# Mutating a minibinder against a bacterial DUF1330 domain-containing protein

The target was a DUF1330 domain-containing protein from bacteria.

Target sequence: MTAPAYLLVEMKISDPERYKQYMAEAPAAVKAAGGEYLVRGGRHECLEGDWNPARVAMLRFPSYEAAKSFYDGQMYRAARVHRQDATDYFNMVLVEGVDAPV

Starting binder sequence: GKILVTLEVGGEKYSFTREFDTPDEARDYILKFLEKVKKENEKNLFEERPVKLTVVYNGKKSEFEMNVPIDDPVMIADTFHDYIDLYKEENDN

Co-folded model of the target and the binder:
Amino acid sequence: MTAPAYLLVEMKISDPERYKQYMAEAPAAVKAAGGEYLVRGGRHECLEGDWNPARVAMLRFPSYEAAKSFYDGQMYRAARVHRQDATDYFNMVLVEGVDAPV
Amino acid sequence: GKILVTLEVGGEKYSFTREFDTPDEARDYILKFLEKVKKENEKNLFEERPVKLTVVYNGKKSEFEMNVPIDDPVMIADTFHDYIDLYKEENDN
Repeated sequence: MTAPAYLLVEMKISDPERYKQYMAEAPAAVKAAGGEYLVRGGRHECLEGDWNPARVAMLRFPSYEAAKSFYDGQMYRAARVHRQDATDYFNMVLVEGVDAPV
Repeated sequence: GKILVTLEVGGEKYSFTREFDTPDEARDYILKFLEKVKKENEKNLFEERPVKLTVVYNGKKSEFEMNVPIDDPVMIADTFHDYIDLYKEENDN
């Protein structure tokens, strides 16, 4: 009985040609860890405050540990190399979700 | 403008070229196409093969190739959707 976990991601892509290698490899790493994309560059707007990301992604994993294993795993480490120097910023926050109501 | 999309699976064995008004429309067509390819290849779903996307938008062309199995058309279609959307955004006036 384990709470889901989420990766909340924002980035500003500066080199789309380089970044596409990351786009090609990251989904397999996500799937291998039991994750799924909930948001992939979808429409967004800042409704309050000063946070106005260029591009947003959100992923769900079956547990906090699964998300950590994804991030620390060999598959993702290999994919992650491709986004180095391809973004002005890339911020990723791991957040534990609430338990499902019983 | 129009988004010209070419998709090739297994080289030119399965392919289409078609214009779309939006990345969402392209994604939906790509998904339907890949589901057909999956049905016709049920014995070889987990064999990796080249899947190549070519996008032309506002006079600029980009190619994006993956070597992947075709057991999960949604994963492939959503990856290509993400790229088409990014490419269109970067090449809008």

All structures and effects on binding described here came from computed models of the complex, not from measurements.

## 1. Phe64Tyr

Phe64Tyr, in strand 4 of the binder, was predicted to destabilize the complex severely relative to the starting design, which remained the reference (the best design so far). Phe64 had rested against the target's Lys20, Met23 and Ala24, whereas the tyrosine variant could not be placed reliably on the target. The added hydroxyl may have been hard to accommodate against this largely nonpolar patch.

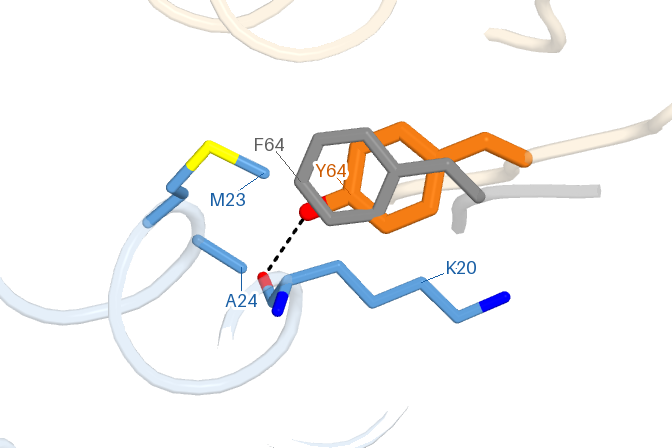
Phe64Tyr, with the old side chain in gray, the new one in orange, and target residues Lys20, Met23 and Ala24 in blue. In every panel, a dashed line is a polar contact in that particular model; the text counts only contacts that most of the models share.

## 2. Ser62Ile

Computed binding went down with Ser62Ile, also in strand 4, and the mutation was dropped. Serine had formed a hydrogen bond to the target's Glu17, which isoleucine only grazed. The hydrogen bond from binder Thr79 to target Arg40 disappeared too. A hydrocarbon side chain was probably a poor substitute for a hydroxyl beside a carboxylate.

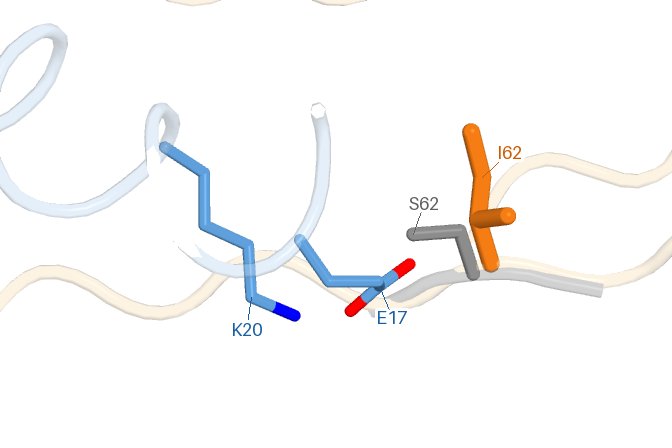
Ser62Ile beside target residues Glu17 and Lys20.

## 3. Asp82Glu

Asp82Glu, in the binder's helix 2, was predicted to boost binding, and this variant became the reference. Aspartate had packed against the target's Met23 and Arg40 and formed salt bridges with Arg40 and Arg55. Glutamate kept only the Met23 packing and the Arg40 salt bridge, while binder Thr79 gained contact with Met23. The longer side chain may have positioned its charge more comfortably, though the contacts alone did not explain the gain.

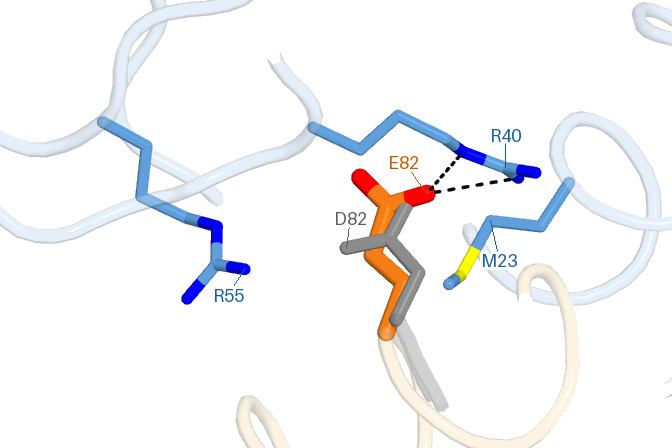
Asp82Glu with target residues Met23, Arg40 and Arg55.

## 4. Glu82Met + Glu90Gln

Glu82Met + Glu90Gln, both in helix 2, left computed binding about level, so the reference stood. Methionine still lay against the target's Met23 but gave up the salt bridge to Arg40, and glutamine met target Pro16 as glutamate had. Binder Phe64 lost contact with Met23, and binder Asp72 lost its salt bridge to target Lys31. Nonpolar packing by methionine or the change at position 90 may have offset these losses.

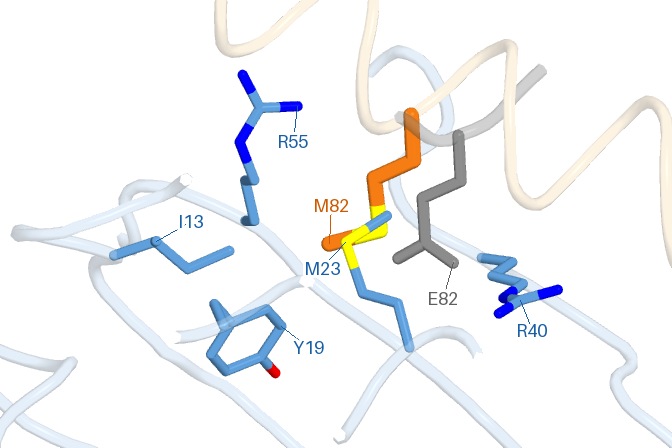
Glu82Met among target residues Ile13, Tyr19, Met23, Arg40 and Arg55.

## 5. Met75Trp + Asp78Trp

The helix 2 pair Met75Trp + Asp78Trp was predicted to diminish binding and was not kept. Trp75 leaned on the target's Pro27 as methionine had, and Trp78, like the aspartate before it, only brushed target Arg40. The large rings apparently added bulk without finding new partners, although neither could be blamed individually.

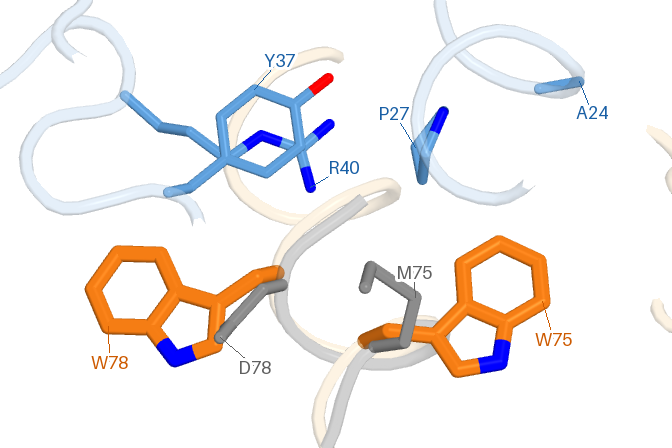
Met75Trp + Asp78Trp with target residues Ala24, Pro27, Tyr37 and Arg40.

## 6. Thr79Gln

With Thr79Gln in helix 2, computed binding went down sharply, and the reference was unchanged. Threonine had packed against the target's Met23 and hydrogen-bonded to Arg40. The variant gave no trustworthy arrangement of the complex, so its contacts were unknown. Glutamine can also form hydrogen bonds, which suggested that threonine's compact, branched shape mattered.

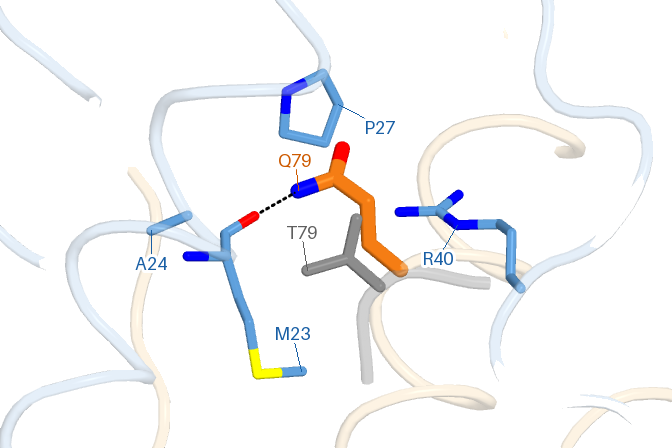
Thr79Gln with target residues Met23, Ala24, Pro27 and Arg40.

## 7. Met66Trp

Met66Trp, in strand 4, was predicted to destabilize the complex and was set aside. Both side chains sat against the target's Ala24, and binder Leu86 gained contact with target Met23. These contacts did not account for the decline, but a rigid indole may have fitted the target helix less well than flexible methionine.

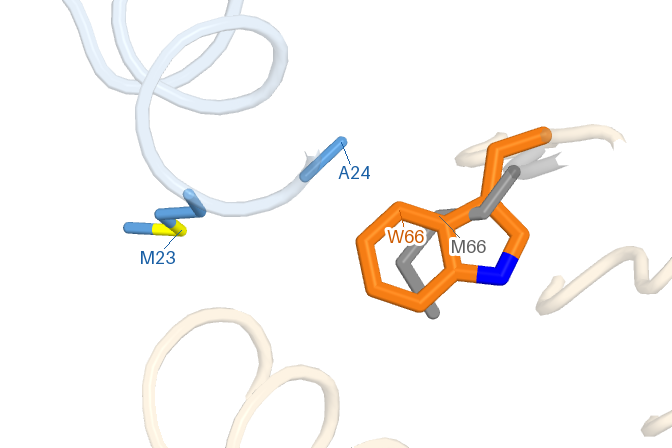
Met66Trp beside target residues Met23 and Ala24.

## 8. Tyr83Gln + Glu89Ile

A large drop in computed binding followed Tyr83Gln + Glu89Ile in helix 2, and neither mutation was retained. In the reference, Tyr83 had packed against the target's Pro16, Lys20 and Met23 and hydrogen-bonded to Glu17, while Glu89 had formed a salt bridge with target Arg55. No dependable binding geometry emerged for the variant. Losing the ring, the charge or both could have been responsible.

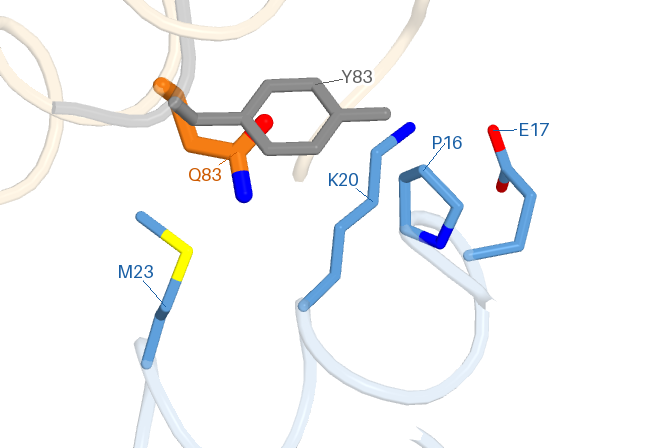
Tyr83Gln with target residues Pro16, Glu17, Lys20 and Met23.

## 9. Thr79Met

Thr79Met was predicted to diminish binding greatly, so threonine stayed. Methionine preserved the contact with the target's Met23 but not the hydrogen bond to Arg40. On the binder's strand 4, Phe64 lost contact with target Met23 and Met66 with target Ala24. Together with Thr79Gln, this suggested that a longer side chain here, polar or not, disturbed the surrounding fit.

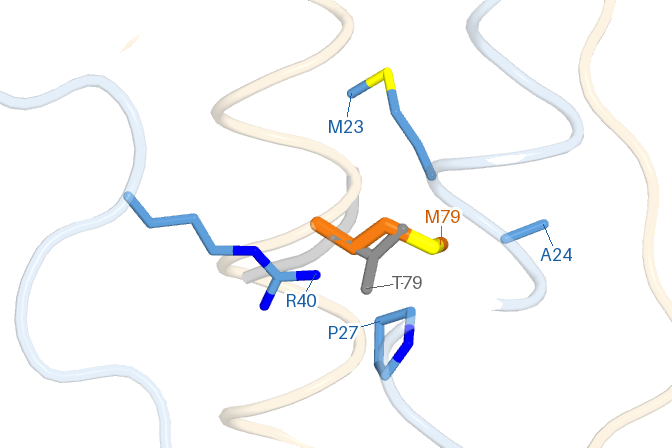
Thr79Met among target residues Met23, Ala24, Pro27 and Arg40.

## 10. Phe64Ile

Computed binding went up with Phe64Ile, which joined Asp82Glu in the reference. Isoleucine kept the packing against the target's Lys20 and Ala24 but no longer reached Met23. Binder Asp72 and Met75 gained packing against target Lys31, and binder Thr79 switched from Met23 to target Pro27. The hydrogen bond from binder Tyr83 to target Glu17 was lost, as was the salt bridge from binder Asp85 to target Arg55.

A smaller nonpolar side chain may have let the binder settle better along the target helix, a reading that also fitted the poor result for the larger, more polar tyrosine.

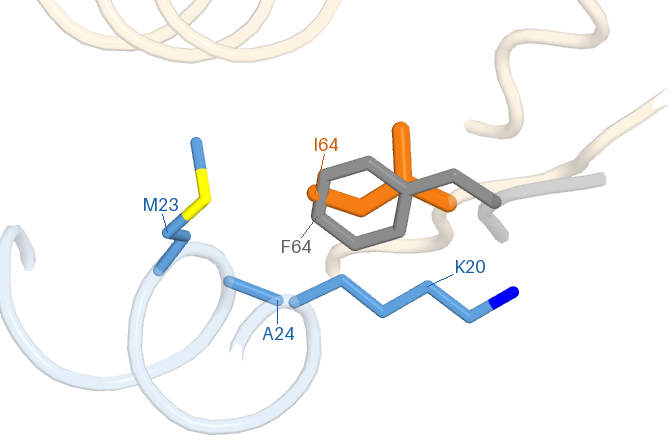
Phe64Ile beside target residues Lys20, Met23 and Ala24.

## 11. Glu82Leu + Glu89Gln

Glu82Leu + Glu89Gln was predicted to destabilize the complex strongly and was discarded. In the current reference, Glu82 formed salt bridges with the target's Arg40 and Arg55, and leucine retained only the packing against target Met23 and Arg40. At position 89, a salt bridge to Arg55 became a hydrogen bond. Packing also shifted at binder Asp72, Thr79 and Leu86. Removing both negative charges near the arginines was a likely cause, even though binder Asp85 regained its salt bridge to Arg55.

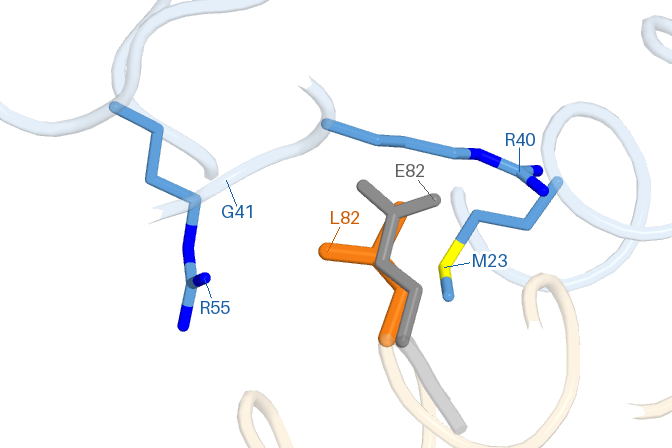
Glu82Leu with target residues Met23, Arg40, Gly41 and Arg55.

## 12. Tyr83Gln

On its own, Tyr83Gln sent computed binding steeply down, and the reference kept its tyrosine. The ring had lain against the target's Lys20 and Met23. Glutamine still touched Met23 but traded the Lys20 packing for a hydrogen bond to that residue's backbone. Binder Ser62 lost its hydrogen bond to target Glu17, and binder Ile64 and Asp72 lost packing against target Ala24 and Lys31, respectively. The broad ring seemed to support the fit well beyond its own site.

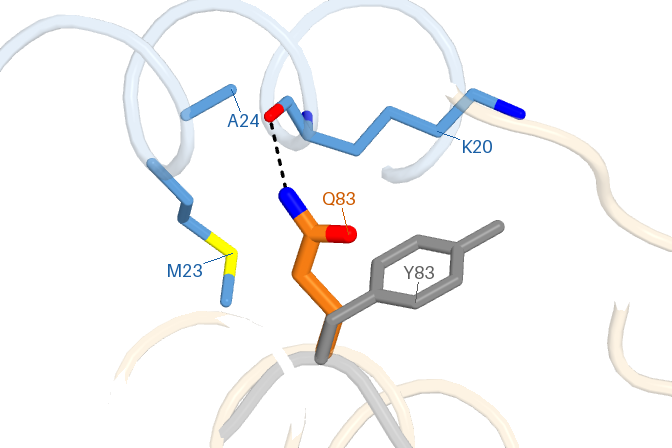
Tyr83Gln beside target residues Lys20, Met23 and Ala24.

## 13. Glu82Asp + Tyr87Trp

Computed binding hardly moved with Glu82Asp + Tyr87Trp in helix 2, and the reference was retained. Aspartate reproduced glutamate's packing against the target's Met23 and Arg40 and its salt bridges to Arg40 and Arg55. Tyr87 had made no consistent contact with the target, and tryptophan only skimmed its Glu17. Because the mutations came together, it was unclear whether Trp87 offset a cost of aspartate or the two acids had become equivalent.

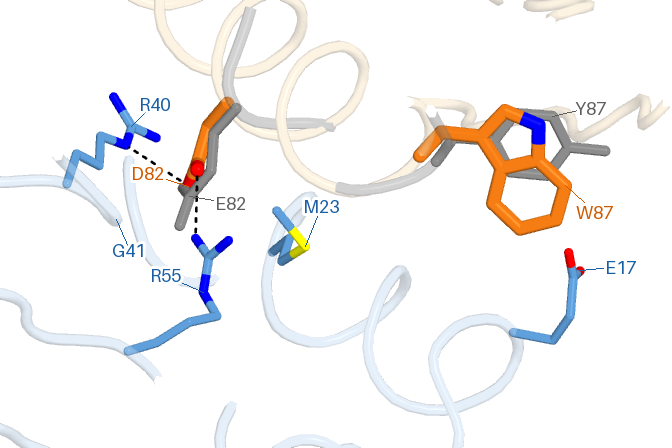
Glu82Asp + Tyr87Trp with target residues Glu17, Met23, Arg40, Gly41 and Arg55.

## 14. Asp72Gly + Glu89Phe

Asp72Gly + Glu89Phe, in a binder loop and helix 2 respectively, was predicted to diminish binding severely and was rejected. Asp72 had packed against the target's Lys31 and formed a salt bridge with it, and Glu89 had paired with target Arg55. Neither replacement held a lasting contact. Binder Leu86 also lost target Met23 and Arg55, while binder Thr79 shifted its packing from target Pro27 to Arg40. The charge pairs may have anchored opposite ends of the interface, but their separate contributions were unresolved.

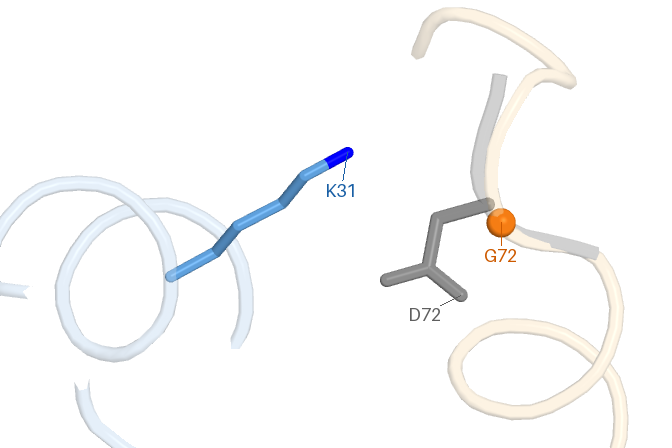
Asp72Gly beside target residue Lys31.

## 15. Glu63Asp + Glu90Leu

Glu63Asp + Glu90Leu was predicted to stabilize the complex, and both mutations entered the reference. In strand 4, Asp63 kept the backbone hydrogen bond to the target's Lys20 and added a salt bridge with it. In helix 2, Leu90 packed against target Pro16, which glutamate had scarcely reached in the preceding reference. The shorter acid may have met the lysine more readily, and leucine plausibly suited proline's nonpolar ring. Either or both could have produced the gain.

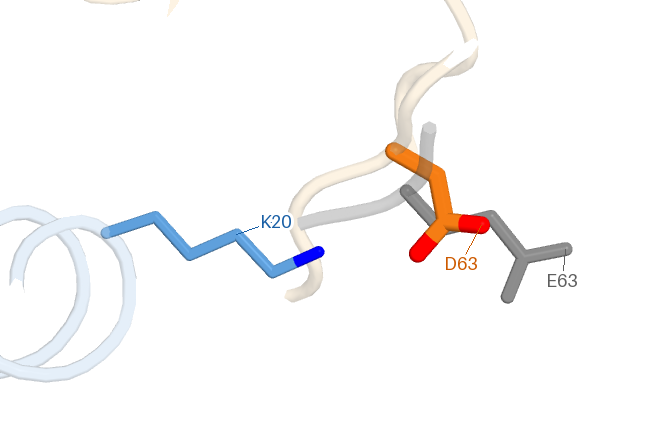
Glu63Asp beside target residue Lys20.

## 16. Glu82Gln

With Glu82Gln, computed binding went down, so glutamate was kept. Glutamine maintained the packing against the target's Met23 and Arg40 but lost the salt bridges to Arg40 and Arg55, while binder Asp85 gained one to Arg55. Since the two side chains are nearly the same shape, the result pointed to a benefit from the charge. That benefit did not appear indispensable, as methionine had been tolerated alongside Glu90Gln in variant 4.

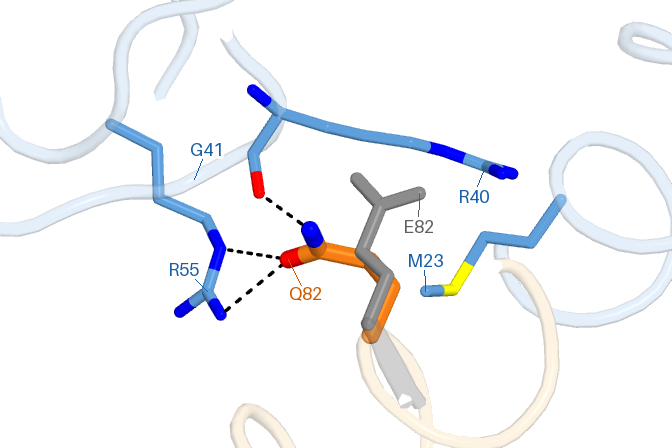
Glu82Gln among target residues Met23, Arg40, Gly41 and Arg55.

## 17. Tyr83Val

Tyr83Val was predicted to destabilize the complex greatly and was not adopted. Valine touched the target's Met23 but lost tyrosine's packing against Lys20, which gained a hydrogen bond with binder Ser62. Binder Asp72 and Met75 no longer packed against target Lys31, nor binder Thr79 against target Pro27. As with glutamine, removing the ring loosened distant contacts, suggesting that a small nonpolar side chain was not enough.

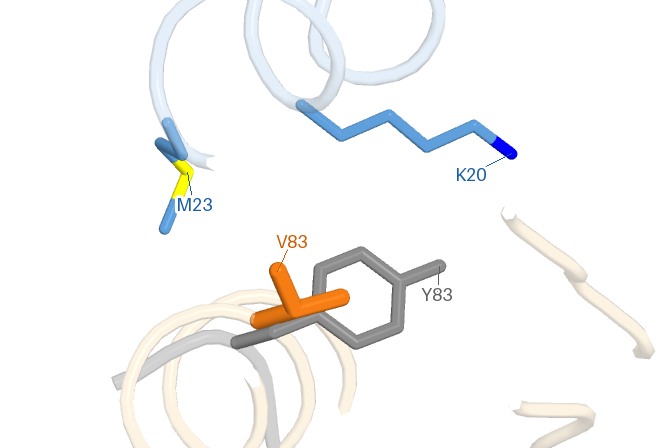
Tyr83Val beside target residues Lys20 and Met23.

## The final design and what the target wants

The best design was variant 15, carrying Glu63Asp + Phe64Ile + Asp82Glu + Glu90Leu. Its computed binding was far above that of the starting design, and its interface was modelled with confidence.

Final binder sequence: GKILVTLEVGGEKYSFTREFDTPDEARDYILKFLEKVKKENEKNLFEERPVKLTVVYNGKKSDIEMNVPIDDPVMIADTFHEYIDLYKELNDN

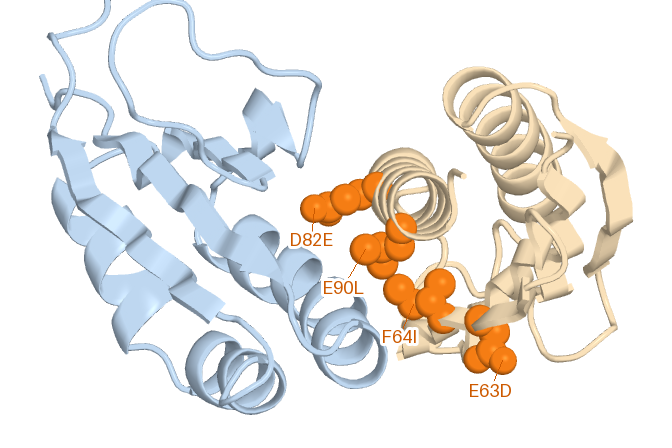
The final complex, with the target in pale blue, the binder in pale orange, and side chains that differ from the start as orange spheres.

The predictions favored a closely fitted, mostly nonpolar center against the target helix bearing Lys20, Met23, Ala24 and Pro27. On the binder, this meant an aromatic ring at 83, compact isoleucine at 64 and threonine at 79, which also hydrogen-bonded to target Arg40. Binder Met66, Met75 and Leu86 completed the packing.

Around that center, the models favored binder acids facing the target's basic residues: 82 and 89 toward the Arg40 and Arg55 patch, and 72, alongside the untested Asp71, toward Lys31. Binder Ser62 supplied a hydroxyl for target Glu17. Binder Asp63 and Leu90, facing target Lys20 and Pro16, were favored as a pair.

The predictions argued against tyrosine at binder position 64, longer side chains at 79, loss of the ring at 83 and isoleucine at 62. They also disfavored tryptophan at 66 or at 75 and 78 together, glutamine at 82, and removing the acid at 89 along with that at 72 or 82.